# Reading a minibinder's interface with a helix-turn-helix protein

The target is a helix-turn-helix type 11 domain-containing protein from Pseudomonadota: MSKNILHIEIQPVRAALDRFGHALQNLEEGKTIEPYYGIGFETPPQFARVFTEKRWELIAALKDAGPLTIYALAKQLHRHYRNVYKDIQALMEWSVVEKDGDGHVSIPWDAIDVRLPLKRALPGMVHPPSGEGTAAYGGMAE

The starting design is a 68-residue minibinder: DELIFPMVGDDGGYKMIFVPEEEFPKFLKKMVESFKKYASKENFDELIEIAKENKDRKYLKKVLKLLQ

Predicted complex (target, then binder):
């Protein structure tokens, strides 16, 4: 499986909690826990506030041309430095963008997988019984 | 051994942070603090339920203590 995928989940943090509980069970059973690089947003509007049209354009340009300084990126995008700087800071906060020791920024991911489940959004079952024994281990088991 | 720790923020998002075993105590504390400060009651209650289901592991005893 590709190791350079950033997973973006648009679902309640409970999905990440389920993944946490599943990883604990695997650790107790002596299983290897595979790396998973993810961020999440509880709702589509929260996701859209961070991943704007301009920021998607920035991500594509930076992946194609980076590593770059923020100044060089702003020139390439024909955007004001301050706005590109703000976008980069937000995307670094969300692990989309990395900055190296020379101040150059880049996109370390080969792909960004966005998942928005539409069917049975997170459960109408309020409080899954038993705190999810084994049945509720991470969305991976669904 | 490594473990993924969910961390909630003030902007309606969360991160899943991949943590090596030597850092588990530090990140357990950070996770609990983020949930106390930013999580909804429903999500906080869910963290408590997971901790109760795993109470016999030494690191998760600390989670239960920090949740009081």
């Amino acid at each position: 499986m590709s190791k350079n995928i950033l997973h973006i989940e648009i679902q309640p943090v409970r999905a990440a909690l389920d993944r946490f509980g599943h990883a604990l069970q695997n650790l107790e059973e002596g299983k290897t826990i595979e790396p998973y690089y993810g961020i999440g947003f509880e709702t589509p509007p929260q996701f859209a506030r961070v991943f704007t049209e301009k920021r998607w354009e920035l991500i594509a340009a930076l992946k194609d041309a980076g590593p770059l300084t923020i100044y060089a990126l702003a020139k390439q995008l024909h955007r004001h430095y301050r706005n590109v700087y703000k976008d980069i800071q937000a995307l670094m906060e969300w692990s989309v963008v990395e900055k190296d020791g020379d101040g150059h920024v880049s996109i370390p991911w080969d792909a960004i997988d966005v998942r928005l489940p539409l069917k049975r959004a997170l459960p109408g079952m309020v409080h899954p019984p038993s705190g999810e024994g084994t049945a509720a281990y991470g969305g991976m088991a669904e | 051994d490594e473990l993924i720790f969910p961390m909630v923020g003030d902007d309606g998002g969360y991160k899943m942070i991949f943590v090596p075993e030597e850092e588990f105590p530090k990140f357990l504390k950070k996770m609990v603090e983020s949930f106390k400060k930013y999580a909804s009651k429903e999500n906080f209650d869910e963290l408590i339920e997971i901790a109760k289901e795993n109470k016999d592991r030494k690191y998760l005893k600390k989670v239960l203590k920090l949740l009081q």

The site includes a target helix, running from V13 to E28, and a target strand, G38 to F41. The binder covers the helix's nonpolar face with side chains from its first strand and three helices, while its second strand pairs with the target strand through backbone hydrogen bonds. Every complex here is a computed model, so each outcome is a prediction, not a measurement.

All mutations are in the binder. Each design is made from, and compared with, the best design so far.

## The strands and the helical face

What happens with I4→D and Y14→K in the strands and D11→Y in the loop between them?

Prediction: The design comes out far behind the start, with no reliable placement on the target. In the start, binder I4 meets target Y36 and binder D11 meets target W94. Binder Y14 lies against target V13 and A16 and hydrogen-bonds to target E9 and the Q11 backbone. Lysine probably substitutes poorly for that ring and hydroxyl, though any of these mutations could contribute.

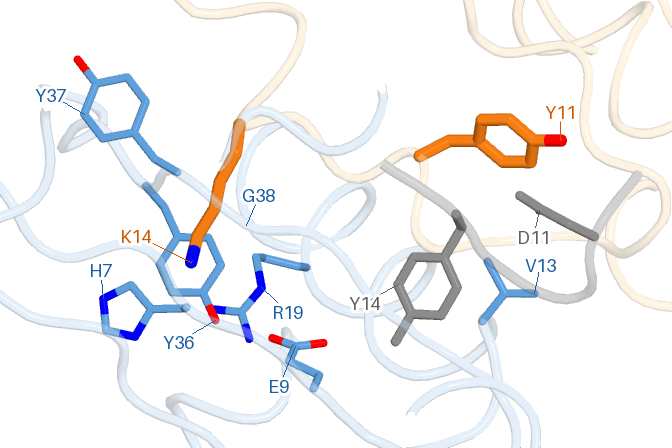
Y14→K and D11→Y are laid onto the earlier pose near target E9, V13 and Y36, with old side chains gray, new ones orange and target residues blue. Only one of the repeated predictions is pictured each time, with dashes for its possible hydrogen bonds; only those that persist from model to model count as bonds in the text.

How about D1→Q and E2→L at the N-terminus, with F24→I and I50→F in the helices?

Prediction: This design comes out ahead. Binder F50 keeps isoleucine's contacts with target L17 and F20 and adds G21, where the lack of a side chain plausibly leaves room for a ring. Binder residue 1 moves from target L27 to I33, binder residue 24 largely lets go of target L27, and binder L2 has no lasting contact. The credit cannot be divided, and all four mutations carry forward.

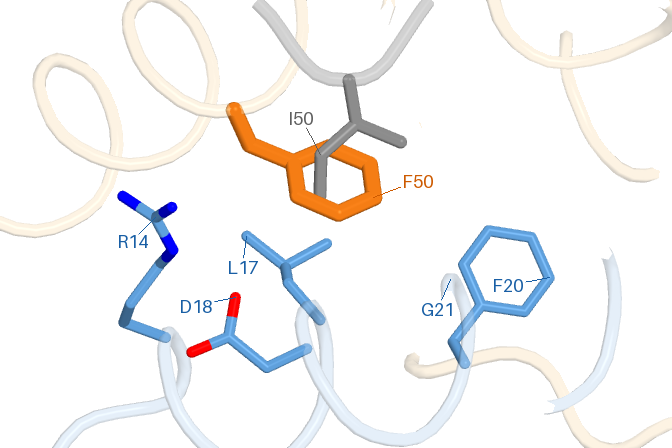
I50→F is shown beside target L17, F20 and G21.

What follows from G13→Y in the second strand, plus L47→W, F50→W and E53→W in the second helix?

Prediction: A much weaker binder is expected, and no dependable complex emerges. Binder L47 and F50 both rest on target L17 beforehand, so tryptophans may crowd that patch. Replacing binder E53 also removes the charge that pairs with target R14.

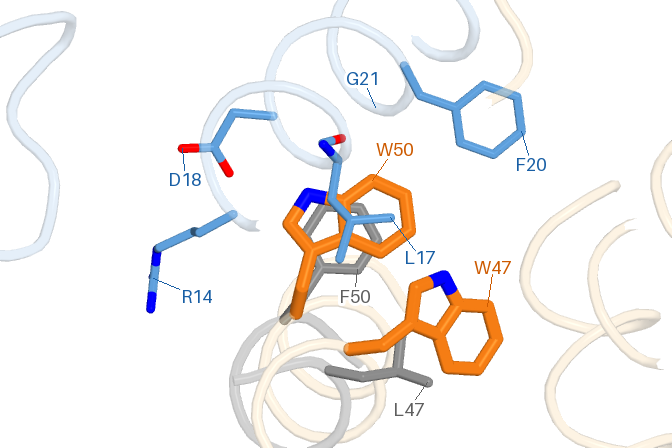
F50→W and L47→W appear with target R14, L17 and F20.

Where do Y14→N and K15→R in the second strand, with N43→H and L47→F in the second helix, leave the design?

Prediction: It falls behind. Binder N14 keeps the backbone pairing with target G40 but loses tyrosine's contacts with target Q11, V13 and A16. The other mutated residues keep their partners, although binder E46 loses its salt bridge to target R14. The missing ring is a likely cause, but is not tested alone.

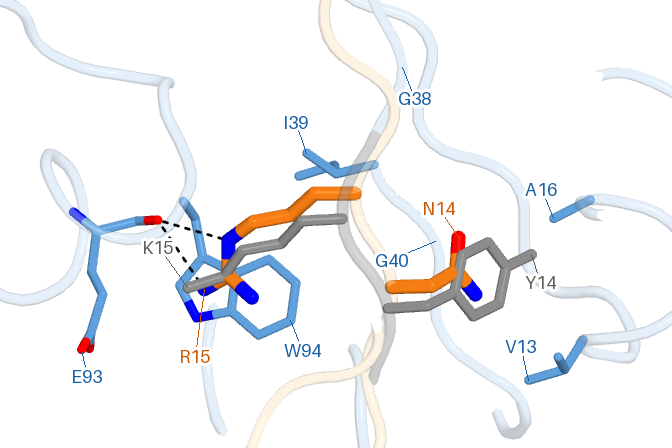
Y14→N and K15→R are drawn with target V13, A16, G40, E93 and W94.

What do D10→K in the first strand and F18→S in the second do?

Prediction: The design comes out about level, and the pair is not adopted here. Binder residue 10 has no persistent partner with either charge. Binder F18 leans on target Y37, whereas serine only grazes Y36 and Y37, suggesting that this ring contributes little.

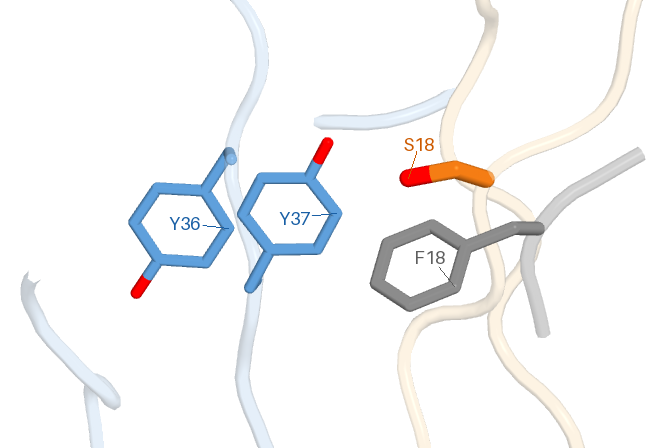
F18→S is shown next to target Y36 and Y37.

## Along the target helix

How does the binder fare with E21→F and E53→W in its helices and R57→I in a loop?

Prediction: It lands far behind, without a trustworthy binding position. Before mutation, binder E21 touches target L27, binder E53 pairs with target R14, and binder R57 pairs with target E28 while hydrogen-bonding to the target G21 backbone. Uncharged replacements cannot form those salt bridges, which may explain the result.

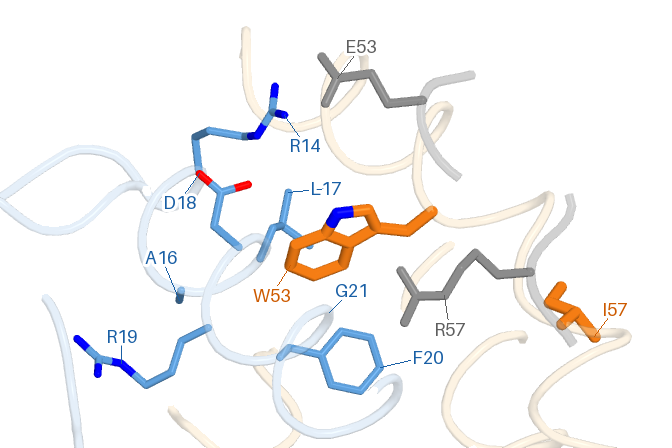
R57→I and E53→W are laid onto the earlier pose near target R14, L17 and G21.

What if the helices take I24→F and F50→L?

Prediction: The result is expected to be a weaker binder. Binder F24 regains target L27, but binder L50 holds only target L17, giving up F20 and G21. Binder R57 also loses its backbone partner at target G21. Leucine seems to cover too little of this surface, though the return to F24 may matter too.

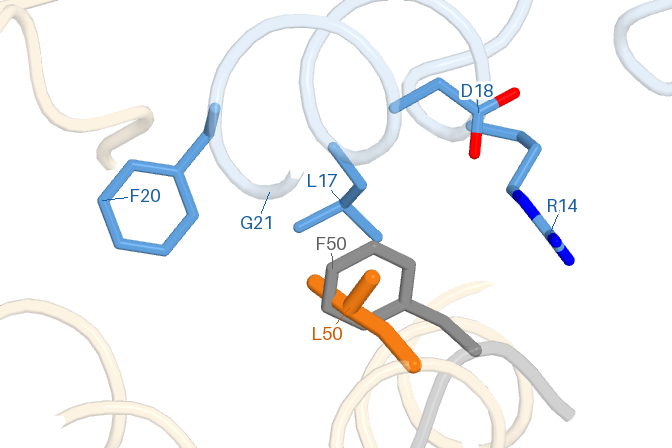
F50→L appears opposite target L17, F20 and G21.

## The W94 patch and the helix contacts

What comes of K15→W in the second strand and L28→Y in the first helix?

Prediction: This design trails by a wide margin, and its placement is uncertain. In the best design so far, binder K15 lies along target W94 and hydrogen-bonds to the target E93 backbone, while binder L28 meets target F20. Tryptophan lacks lysine's flexible, charged tip, and tyrosine may be too bulky or polar beside target F20.

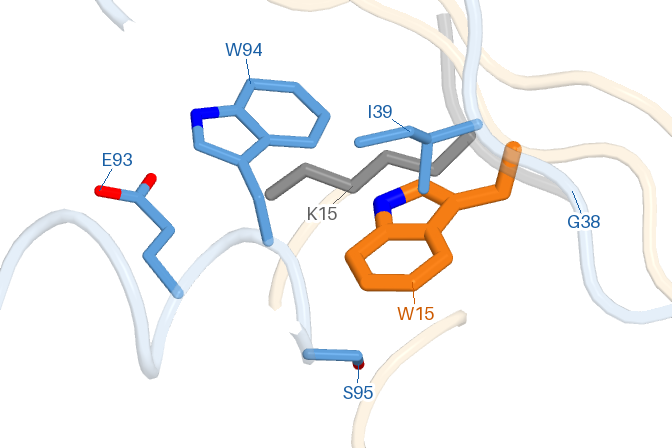
K15→W is drawn among target G38, I39, E93 and W94.

And K15→A in that strand, with N43→G, R57→G and L60→Y across the last two helices and their connecting loop?

Prediction: Binding is expected to be far weaker. Alanine loses target E93 and W94, and the glycines give up the hydrogen bond to target E42 and the salt bridge to target E28. Binder Y60 keeps target L24 and trades target F20 for a hydrogen bond to the G21 backbone, apparently too little compensation.

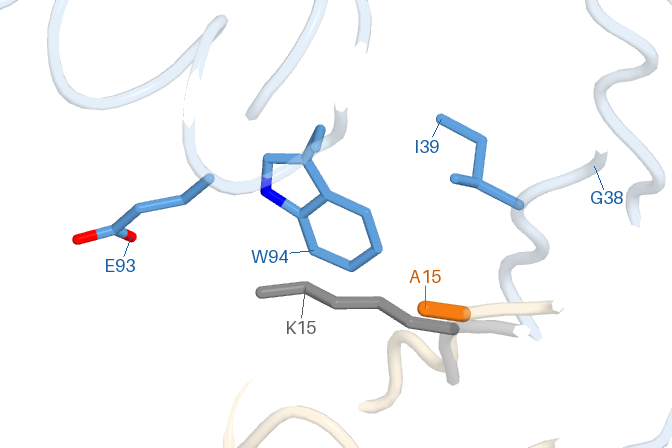
K15→A is shown with target G38, I39, E93 and W94.

What is the effect of P6→F in the first strand, L28→I and N43→F in the helices, and R57→N in the loop?

Prediction: The design drops far behind and finds no convincing fit. Compact binder P6 sits against target A16, L17 and F20, where a phenyl ring may lack room. Binder F43 cannot supply a side-chain hydrogen bond to target E42, nor binder N57 a salt bridge to target E28.

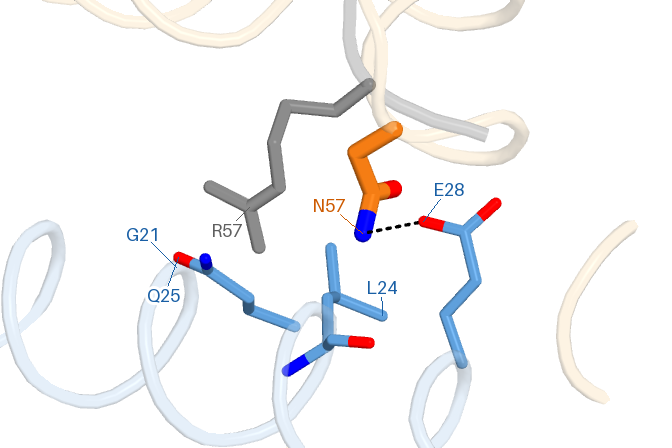
R57→N appears near target G21, Q25 and E28.

How do I4→L and K15→S in the strands combine with F50→Y in the second helix?

Prediction: Together they come out behind. Binder L4 retains target Y36, but binder S15 no longer reaches target E93 or W94. Binder Y50 gains target R14, D18 and a hydrogen bond to the L17 backbone while losing target F20. Either loss could outweigh the new contacts.

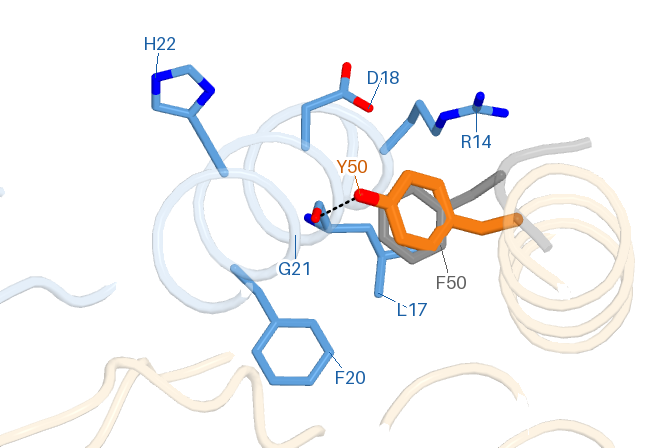
F50→Y is drawn beside target R14, L17, D18, F20 and G21.

What about F5→I and G13→Y in the strands, with F35→L and F50→L in the helices?

Prediction: A far weaker binder is expected, with no well-defined complex. The original phenylalanines collectively cover target V13, L17, F20 and G21, so smaller residues may leave gaps. Binder G13 skims target G40, F41 and W94, where tyrosine might clash. These explanations cannot be separated here.

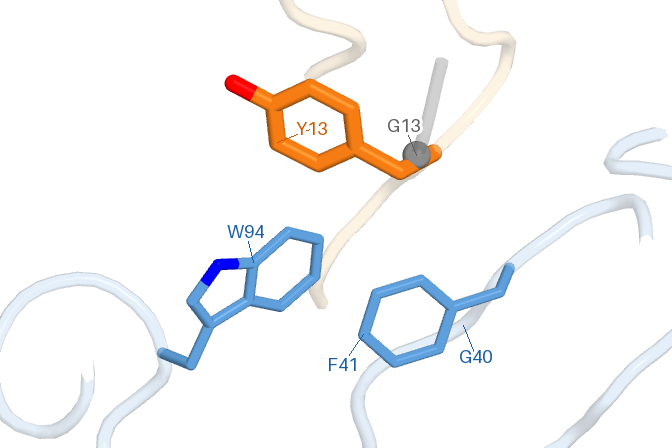
G13→Y is shown by target G40, F41 and W94.

## The target's L24 patch and strand edge

What happens when D10→K and F18→S are joined by L60→I in the third helix?

Prediction: The combination comes out ahead, and all three mutations carry forward. Binder S18 now hydrogen-bonds to the target Y36 backbone, binder K10 brushes target W94, and binder G12 pairs its backbone with target E42. Because the first two mutations made little difference alone, L60→I appears to tip the balance in this setting. Its own contacts do not explain why: it keeps target L24 and loses target F20.

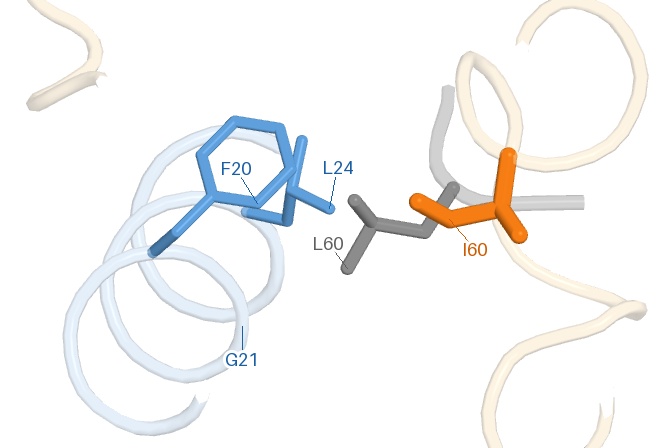
L60→I appears with target F20, G21 and L24.

Where does a design stand with G13→Y and K15→V in the second strand, F50→H in the second helix and K58→A in the loop?

Prediction: It stands far behind the best design so far and cannot be reliably positioned. Valine cannot reproduce lysine's hydrogen bond to target E93, histidine brings polarity to target L17 and F20, and tyrosine may crowd the paired strands. Binder K58 contacts target E28 through its backbone, which alanine could still do.

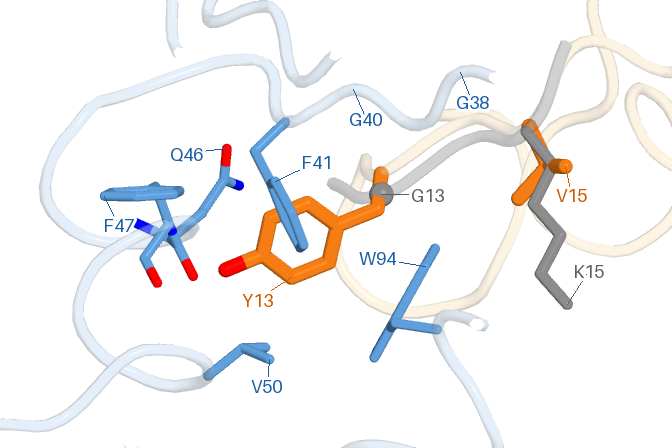
G13→Y and K15→V are laid onto the earlier pose near target G40, F41 and W94.

## The target's V13 and L17 ridge

How do F35→H in the first helix and K58→R in the loop fare?

Prediction: They are expected to give a weaker binder. Binder R58 preserves the backbone hydrogen bond to target E28, but binder H35 only skims target V13 and L17, which phenylalanine covers. The smaller, more polar ring is the likelier cause.

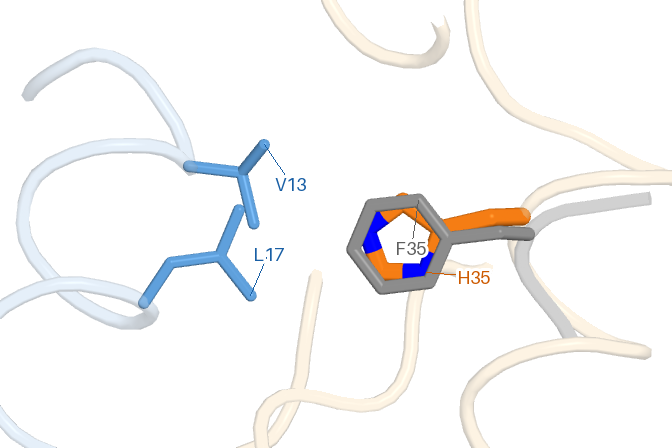
F35→H is shown facing target V13 and L17.

What results from D11→T between the strands, with F35→I and Y59→T in the helices?

Prediction: This design comes out far behind. Binder I35 loses target V13 and L17, while binder T59 keeps target L24 but loses L27. Binder T11 gains a backbone hydrogen bond to target Q46 as neighbouring G12 loses its bond to target E42. Reduced coverage at both ends of the target helix plausibly contributes.

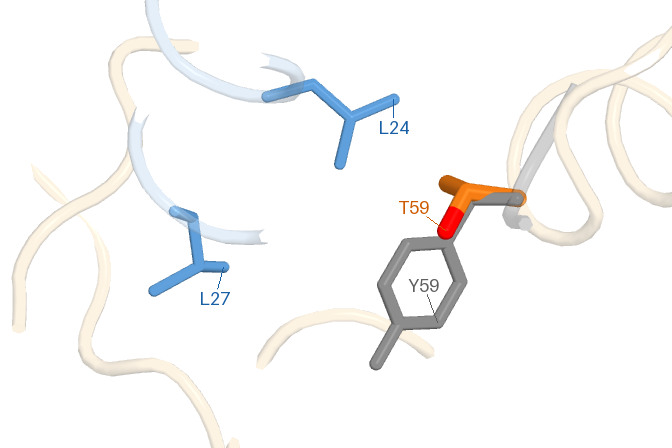
Y59→T is drawn with target L24 and L27.

What if E21→D in the first helix accompanies F50→W in the second?

Prediction: The pair falls behind. Binder D21 still touches target L27. Binder W50 keeps phenylalanine's partners and adds target R14 and a hydrogen bond to the L17 backbone. Elsewhere, contacts with target P35, R19 and L24 disappear. The local contacts do not explain the outcome, though the larger ring may shift the overall fit.

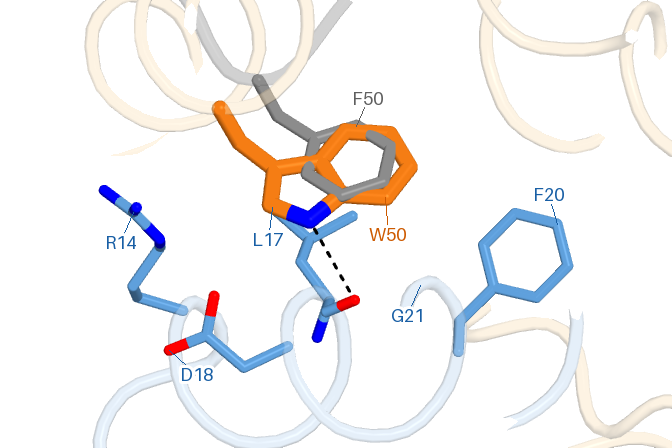
F50→W appears alongside target R14, L17, F20 and G21.

## Between the target's helix and strands

What do F5→I in the first strand and M16→Y in the second bring?

Prediction: The design is expected to be a much stronger binder, and both mutations are kept. Binder Y16 preserves methionine's contacts with target A16, R19, Y36 and G38, including the backbone pairing, and also touches and hydrogen-bonds to target E9. Binder I5 largely withdraws from target F20 as binder L28 regains it. Tyrosine's hydroxyl suits a carboxylate partner and is a plausible source of the gain, but neither mutation is tested alone.

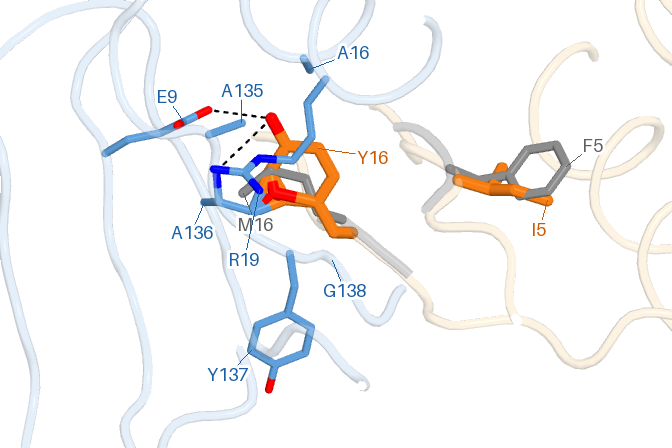
M16→Y and F5→I are shown with target E9, A16 and R19.

## The whole interface

This last design is the best overall, far ahead of the start in the prediction. It carries D1→Q, E2→L, F5→I, D10→K, M16→Y, F18→S, F24→I, I50→F and L60→I.

Its sequence is: QLLIIPMVGKDGGYKYISVPEEEIPKFLKKMVESFKKYASKENFDELIEFAKENKDRKYIKKVLKLLQ

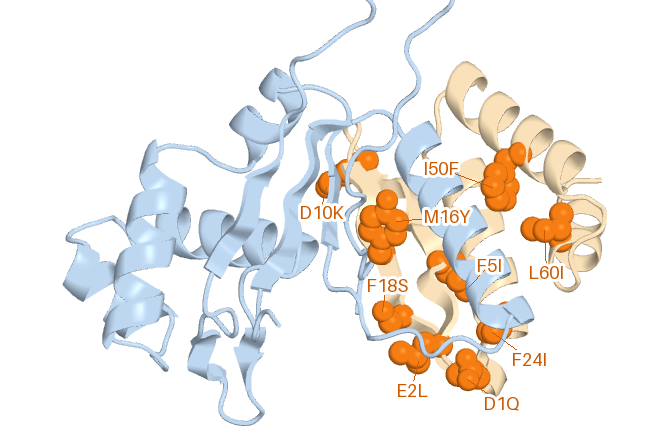
The final complex shows the target in pale blue, the binder in pale orange, and side chains that differ from the start as orange spheres.

What, then, does this target want from a binder? Since the mutations come in groups, preferences at single positions remain inferences.

Along the strand, the predictions favor backbone pairing with target G38 and G40, supported by tyrosines at binder positions 14 and 16. Their rings cover target A16 while their hydroxyls reach target E9. Binder position 15 appears to suit a long hydrogen-bond donor such as lysine, lying along target W94 and reaching the E93 backbone.

Over the target helix, the predictions favor nonpolar side chains of the right size: binder F35 on target V13 and L17, binder F50 on target L17, F20 and G21, and binder Y59 and I60 on target L24. Binder L3, P6, L28 and M31 complete the cover of target F20. Around the rim they favor matched polar partners, with binder E46 and E53 at target R14, binder N43 at target E42, and binder R57 at target E28.

The predictions disfavor designs that remove the ring at binder position 14, shorten position 15, put tyrosine in place of G13, or strip the rim's salt bridges. They also disfavor those with smaller or more polar residues at 35 and 50, or a larger ring at 50. An added contact appears to help only when the rest of the interface still fits.